A phenylalanine sits on a helix of this target, a GIY-YIG nuclease family protein from a Candidatus Bathyarchaeota archaeon, offering an aromatic ring amid charged neighbours.

Target sequence: MSEQKIWRLKTLKGVYVLVIQLSKNAEIRVGALGKLPLNKGTHLYVGSAQNGLEKRVERHFIREKRRFWHIDYLLENPATRIVTVFYKKAPKTSECVIAEAIGKRGEAVAGFGCSDCRCRSHLFRIDDYAFLRGFMNESQ

The binder is a 113-residue nanobody, numbered sequentially rather than by an antibody scheme.

Starting sequence: DVQLVESGGGLVQPGGSLRLSCAASESPFSIYYMAWYRQGPGEQRELVAVISDDGRTSYADSVKGRFTISRDNAKNMVYLLMSNLRPEDTAVYYCNRPIFGPWGQGTQVTVSS

Structure prediction before any mutation:
């Protein structure tokens, strides 16, 4: 089996939402965004993957890794735990659509994850995420 | 896709050690992240340890320093070496991909004096 065939099997595109529990209040330093105070509780992070949705999501479960995205700075904090993941095969443009839908229900962490889009945020503090089951697949 | 069989559980005294094994019935693990989860009586399944395709690891705080996840890609095996076991480690242990695989039957670990 050639390496090109293996890589083609990993080119699935999609969007995902990480459900993150922060067990205590934290202050995280996020690159150029600076210091961000975050309150304990449930947070939702919206992301996308153009080259392997499964592997992108799995990467978030390794705490010690090279930091590329704002979310990496948050997840390296030991007070965080990924509770569950929602996902959907969809184009990258759906990322901001989902972020905007979450933003109607939650409190945005301004500017988080927005380096290449016009969304207000891709990270939100929110108490109830059950509405995602209406249009996304939940990981078990 | 991948079908997973856990083994190596059993009854062990507090402070003891145990090694769990996870075997694929098909396709190699080598391109996938793999994880161990556990579920105690009346509890939700919780993530215990993760190992990336290139061998990087991450652990739950409750087991850090006591448990070691490893893999042998040539044999399509993932292992969990558990040391200094405590009664609260009693659970059914499952291996899986972190998100995208079916659950097996698991292997029971019981830590009792």

All structures and binding effects described here are computed, not measured.

The phenylalanine is target Phe61, and at the outset binder Leu47, Val50, Pro98 and Ile99 gather around it. Nearby, binder Tyr33 lies against target Glu58, Arg59 and Ile62, while binder Asp53 and Arg97 form salt bridges with target Lys55 and Glu58, respectively. Each round mutates the working design, the best binder so far.

## Round 1: Y32L and I99A

The Y32L/I99A mutant looks like an improvement in predicted binding. In CDR3, Ile99 touches target Val57, Phe61, Val85 and Ser139. Alanine keeps Phe61 and Val85, and its backbone hydrogen-bonds to Ser139, perhaps because a smaller side chain lets the loop approach. Position 32 in CDR1 makes no steady contact either way, but neither mutation is tested alone. Both carry forward.

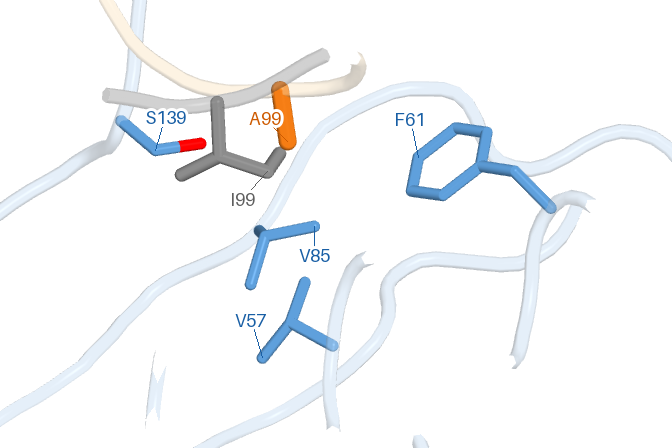
I99A beside target Val57, Phe61, Val85 and Ser139, with the old side chain gray, the new one orange and target residues blue. The close-ups each come from a single predicted structure, whose polar contacts are dashed; the text counts only contacts that most of the models share.

## Round 2: Y33P

The binder with Y33P is predicted to fall far short of the working design. The CDR1 tyrosine spans target Glu58, Arg59 and Ile62, whereas proline reaches only Glu58. The binder shifts, and its Asp53 loses the salt bridge to target Lys55, suggesting that the broad ring helps set its position.

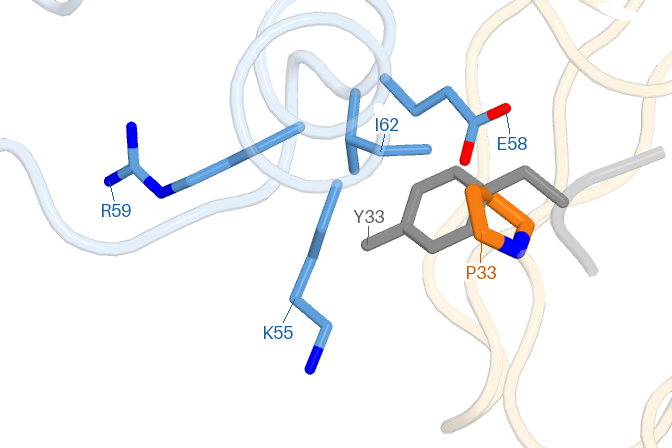
Y33P with target Lys55, Glu58, Arg59 and Ile62.

## Round 3: P28L and P98L

Once P28L and P98L are introduced, the modelled interaction weakens sharply. Pro28 in CDR1 rests on target Ile6, and Pro98 in CDR3 on target Glu58 and Phe61. The mutant cannot be placed reliably. Leucine remains nonpolar but lacks proline's backbone restraint, which either loop may need.

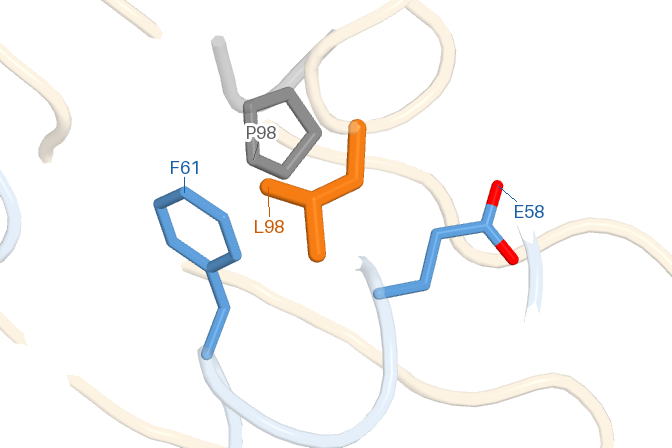
P98L with target Glu58 and Phe61.

## Round 4: A99E

The A99E mutant looks like a large step backward in the predictions, with no dependable binding geometry. Ala99 sits against target Phe61 and Val85. Both isoleucine and alanine can occupy this nonpolar spot, but a carboxylate would probably have to shed water without gaining a compensating partner.

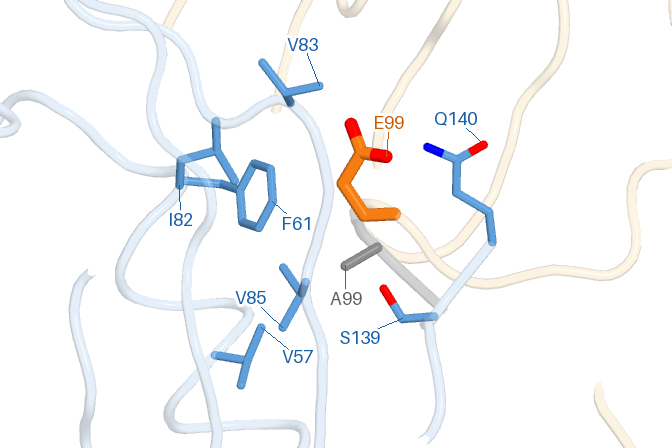
A99E laid onto the earlier pose, near target Val57, Phe61, Val85 and Ser139.

## Round 5: R97K and P98K

The binder with R97K and P98K is expected to underperform the working design badly, and its placement is uncertain. In CDR3, Arg97 pairs with target Glu58, while Pro98 contacts Glu58 and Phe61. Lysine may not reproduce arginine's forked hydrogen bonding at 97, or its charge may be unwelcome beside the aromatic ring at 98.

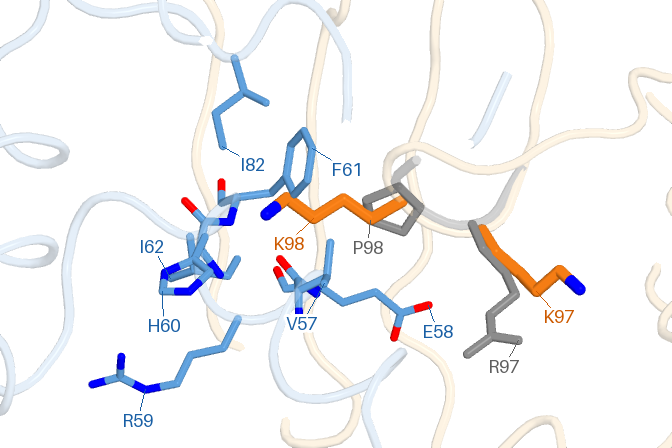
R97K and P98K laid onto the earlier pose, near target Glu58, Phe61 and Ile62.

## Round 6: Y33M

With Y33M in place, predicted binding weakens greatly, and no convincing complex emerges. Methionine is hydrophobic and fairly long, but its flexible chain seems a poor substitute for a flat ring lying across target Glu58, Arg59 and Ile62.

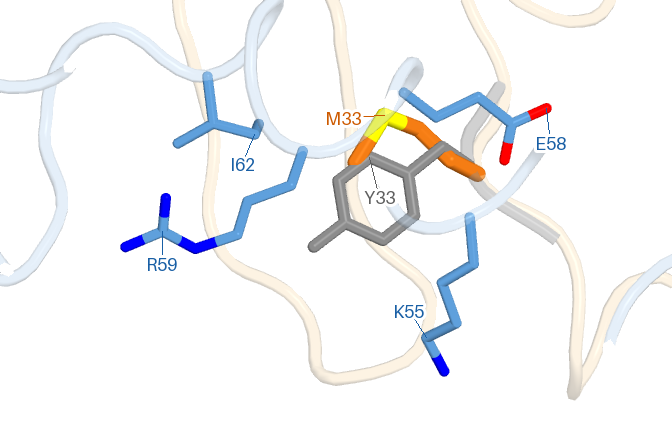
Y33M with target Lys55, Glu58, Arg59 and Ile62.

## Round 7: R56G and S58R

The R56G/S58R mutant looks like a major setback in the model, which finds no secure orientation for it. In CDR2, Arg56 only grazes target Ile62, Glu64 and Lys65, but Ser58 touches Ile62 and hydrogen-bonds to the backbone of target Arg63. Arginine may be too bulky for serine's place, or glycine may loosen the loop.

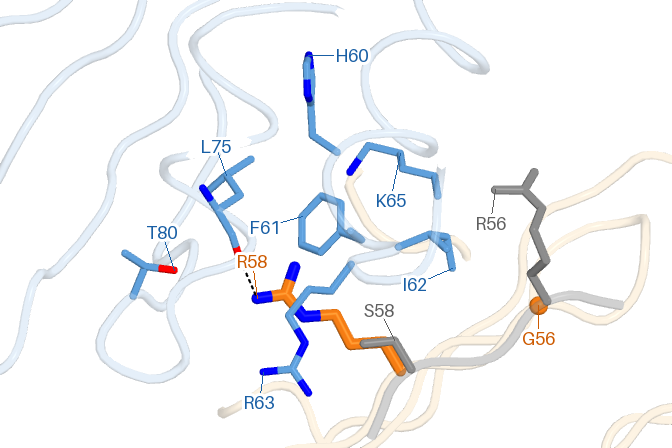
R56G and S58R with target Phe61, Ile62, Arg63 and Lys65.

## Round 8: P102Q

The binder with P102Q is predicted to outbind the working design. Neither residue at this CDR3 position contacts the target steadily, so the effect appears indirect. Binder Lys64 gains a salt bridge to target Glu64, and the Arg97 backbone a hydrogen bond to target Gln140. Meanwhile, Leu47 leaves target Phe61, and Ala99 loses its bond to target Ser139. Removing proline may let the loop resettle. P102Q is kept.

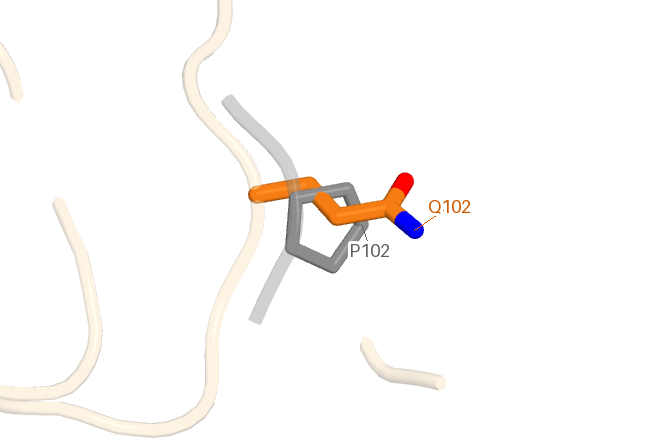
P102Q, with no target residue close enough to be drawn.

## Round 9: R97P and F100N

Once R97P and F100N enter CDR3, the computed interaction weakens severely, leaving no trustworthy arrangement. Arg97 now bridges target Glu54 and Glu58, and Phe100 nestles among target Glu54, Val57, Glu58 and Tyr87. The mutations remove both a complementary charge and a large nonpolar surface, and either loss could be responsible.

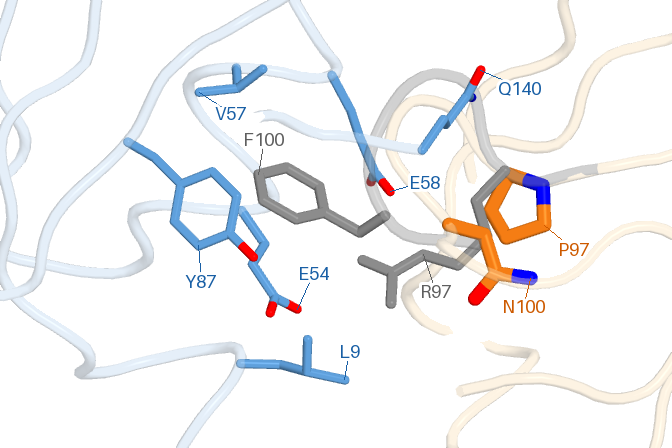
R97P and F100N laid onto the earlier pose, near target Glu54, Val57, Glu58 and Tyr87.

## Round 10: F100M

The F100M mutant looks much worse in predicted binding and has no well-defined position on the target. Here the phenylalanine is replaced alone. Hydrophobicity is apparently not enough: target Val57, Tyr87 and the carbon stems of Glu54 and Glu58 seem to suit a rigid, flat ring.

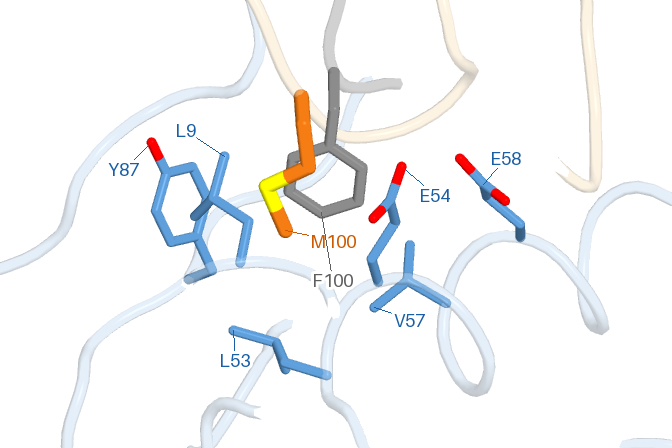
F100M with target Glu54, Val57, Glu58 and Tyr87.

## Round 11: T57W and P98F

The binder with T57W and P98F is predicted to trail the working design by a wide margin. Thr57 in CDR2 merely brushes target Ile62, while Pro98 fits against target Glu58 and Phe61, its backbone bonded to Gln140. Either large ring could crowd the interface, though the mutant yields no reliable structure to show it.

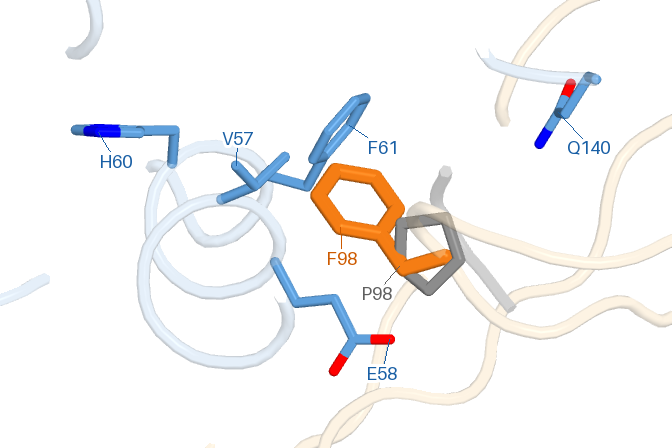
P98F laid onto the earlier pose, near target Glu58, Phe61 and Gln140.

## Round 12: R97L and G101E

After R97L and G101E, modelled binding drops steeply and the complex becomes uncertain. Leucine cannot form Arg97's salt bridges to target Glu54 and Glu58. Replacing Gly101, which scarcely meets target Gln140, adds negative charge to a loop facing those glutamates. Both changes plausibly spoil the electrostatic match.

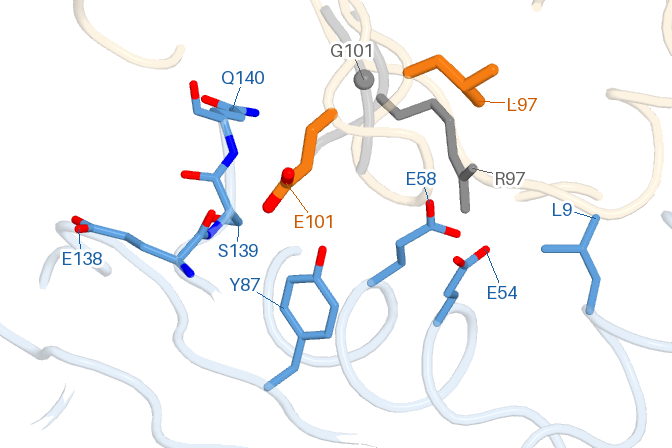
R97L and G101E laid onto the earlier pose, near target Glu54, Glu58 and Gln140.

## Round 13: D53Y and S58D

The D53Y/S58D mutant looks like a heavy loss in computed binding, with no credible fit. Tyrosine removes the charge that pairs Asp53 with target Lys55. Elsewhere in CDR2, aspartate may be unable to reproduce Ser58's hydrogen bond to the target Arg63 backbone, since it lacks a hydroxyl donor.

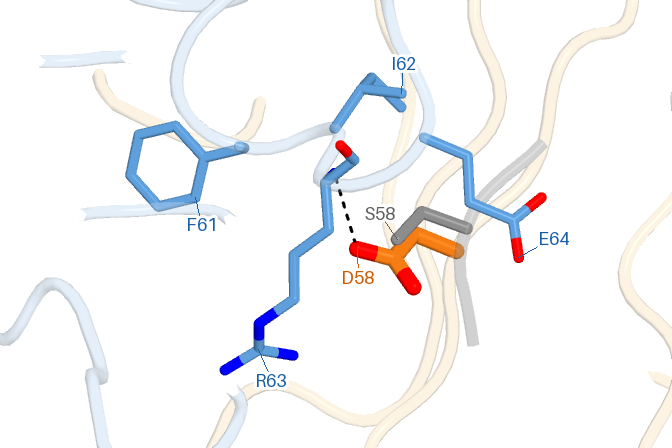
S58D with target Phe61, Ile62, Arg63 and Glu64.

## Round 14: I31Y and L32Y

The binder with I31Y and L32Y is expected to outbind the working design. In CDR1, Ile31 touches target Ile6 and Leu9. Tyr31 keeps these, extends to target Lys10 and Lys55, and hydrogen-bonds to Lys55 through its backbone. The restored Tyr32 rests on Leu9, which Leu32 hardly reaches, and binder Ala99 gains a backbone-to-backbone bond with target Gln140. The rings probably cover this helical surface more fully, though the credit cannot be divided. Both mutations carry forward.

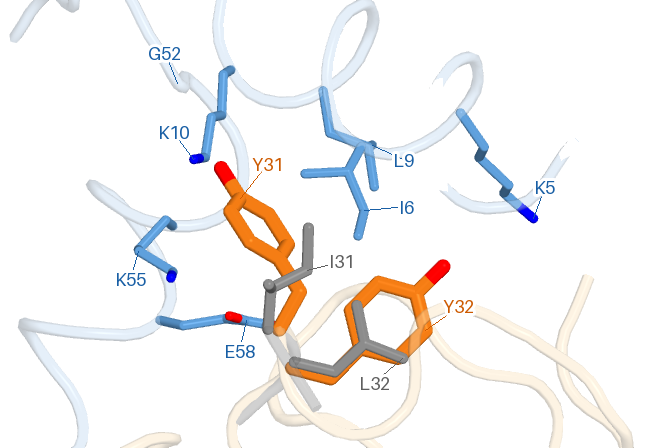
I31Y and L32Y with target Ile6, Leu9, Lys10 and Lys55.

## Round 15: Y31N and Y32W

Once Y31N and Y32W are introduced, the predicted interaction weakens markedly. Asn31 retains the backbone bond to target Lys55 but none of tyrosine's packing. Trp32 leaves target Leu9 and only skims Glu58, and binder Pro28 parts from target Lys5 and Ile6. New hydrogen bonds, from binder Gln44 to target Arg81 and binder Ser58 to target Glu64, apparently cannot repay the lost packing.

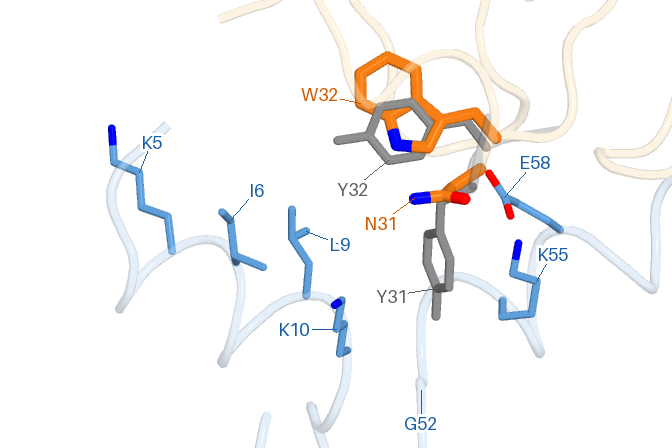
Y31N and Y32W with target Ile6, Leu9, Lys55 and Glu58.

## Round 16: Y31R and F100N

The Y31R/F100N mutant looks like a long step backward in the predictions, and its binding mode is unresolved. Polar side chains replace the rings covering target Ile6 and Leu9 on one side, and Val57 and Tyr87 on the other. Given round 10, losing Phe100 may suffice, so the effect of Arg31 remains unknown.

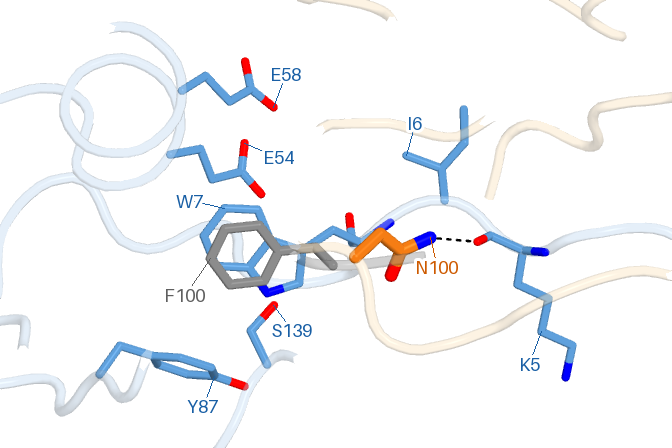
F100N with target Glu54, Glu58 and Tyr87.

## Round 17: Y33H and V50F

The binder with Y33H and V50F is predicted to bind far less well than the working design. Tyr33 now covers target Lys55, Glu58, Arg59 and Ile62, but histidine keeps only Glu58. In CDR2, Phe50 meets target Phe61 and Ile62, as valine does. The backbones of binder Ala99 and Phe100 gain bonds to Glu58, yet Pro28 loses target Lys5, Tyr31 its bond to Lys55, and Ser58 its packing against Ile62. A smaller ring at 33, extra bulk at 50, or both may unsettle the fit.

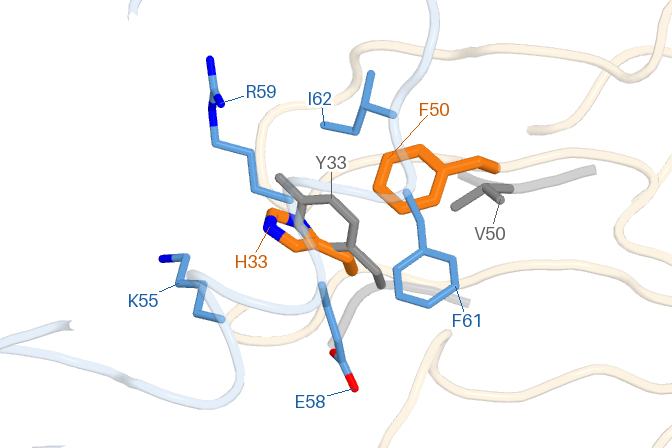
Y33H and V50F with target Lys55, Glu58, Arg59, Phe61 and Ile62.

## What the target wants

The best design is that of round 14, predicted to bind far better than the start and modelled with a confident interface. It carries I31Y, I99A and P102Q, with position 32 back to tyrosine.

Final sequence: DVQLVESGGGLVQPGGSLRLSCAASESPFSYYYMAWYRQGPGEQRELVAVISDDGRTSYADSVKGRFTISRDNAKNMVYLLMSNLRPEDTAVYYCNRPAFGQWGQGTQVTVSS

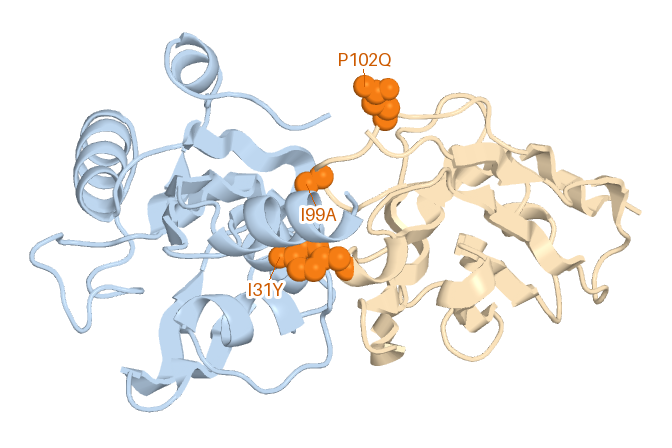
The final complex, with the target pale blue, the binder pale orange and side chains that differ from the start as orange spheres.

The predictions favor aromatic rings at binder positions 31, 33 and 100: tyrosine over target Ile6 and Leu9, assisted by binder Tyr32; tyrosine along the target from Lys55 to Ile62; and phenylalanine against target Val57 and Tyr87. Around target Phe61 they favor compact, nonpolar binder residues, namely Val50, Pro98 and Ala99.

The favored polar contacts pair binder Arg97 with target Glu54 and Glu58, binder Asp53 with target Lys55, and binder Lys64 with target Glu64, while the small binder Ser58 bonds to the target backbone. Glutamine is preferred to proline at 102, despite making no steady contact.

The predictions argue most directly against methionine in place of the rings at 33 or 100, proline at 33, and negative charge at 99. On the less specific evidence of paired mutations, they also discourage enlarging Pro98, replacing Ser58 or giving up the salt bridges.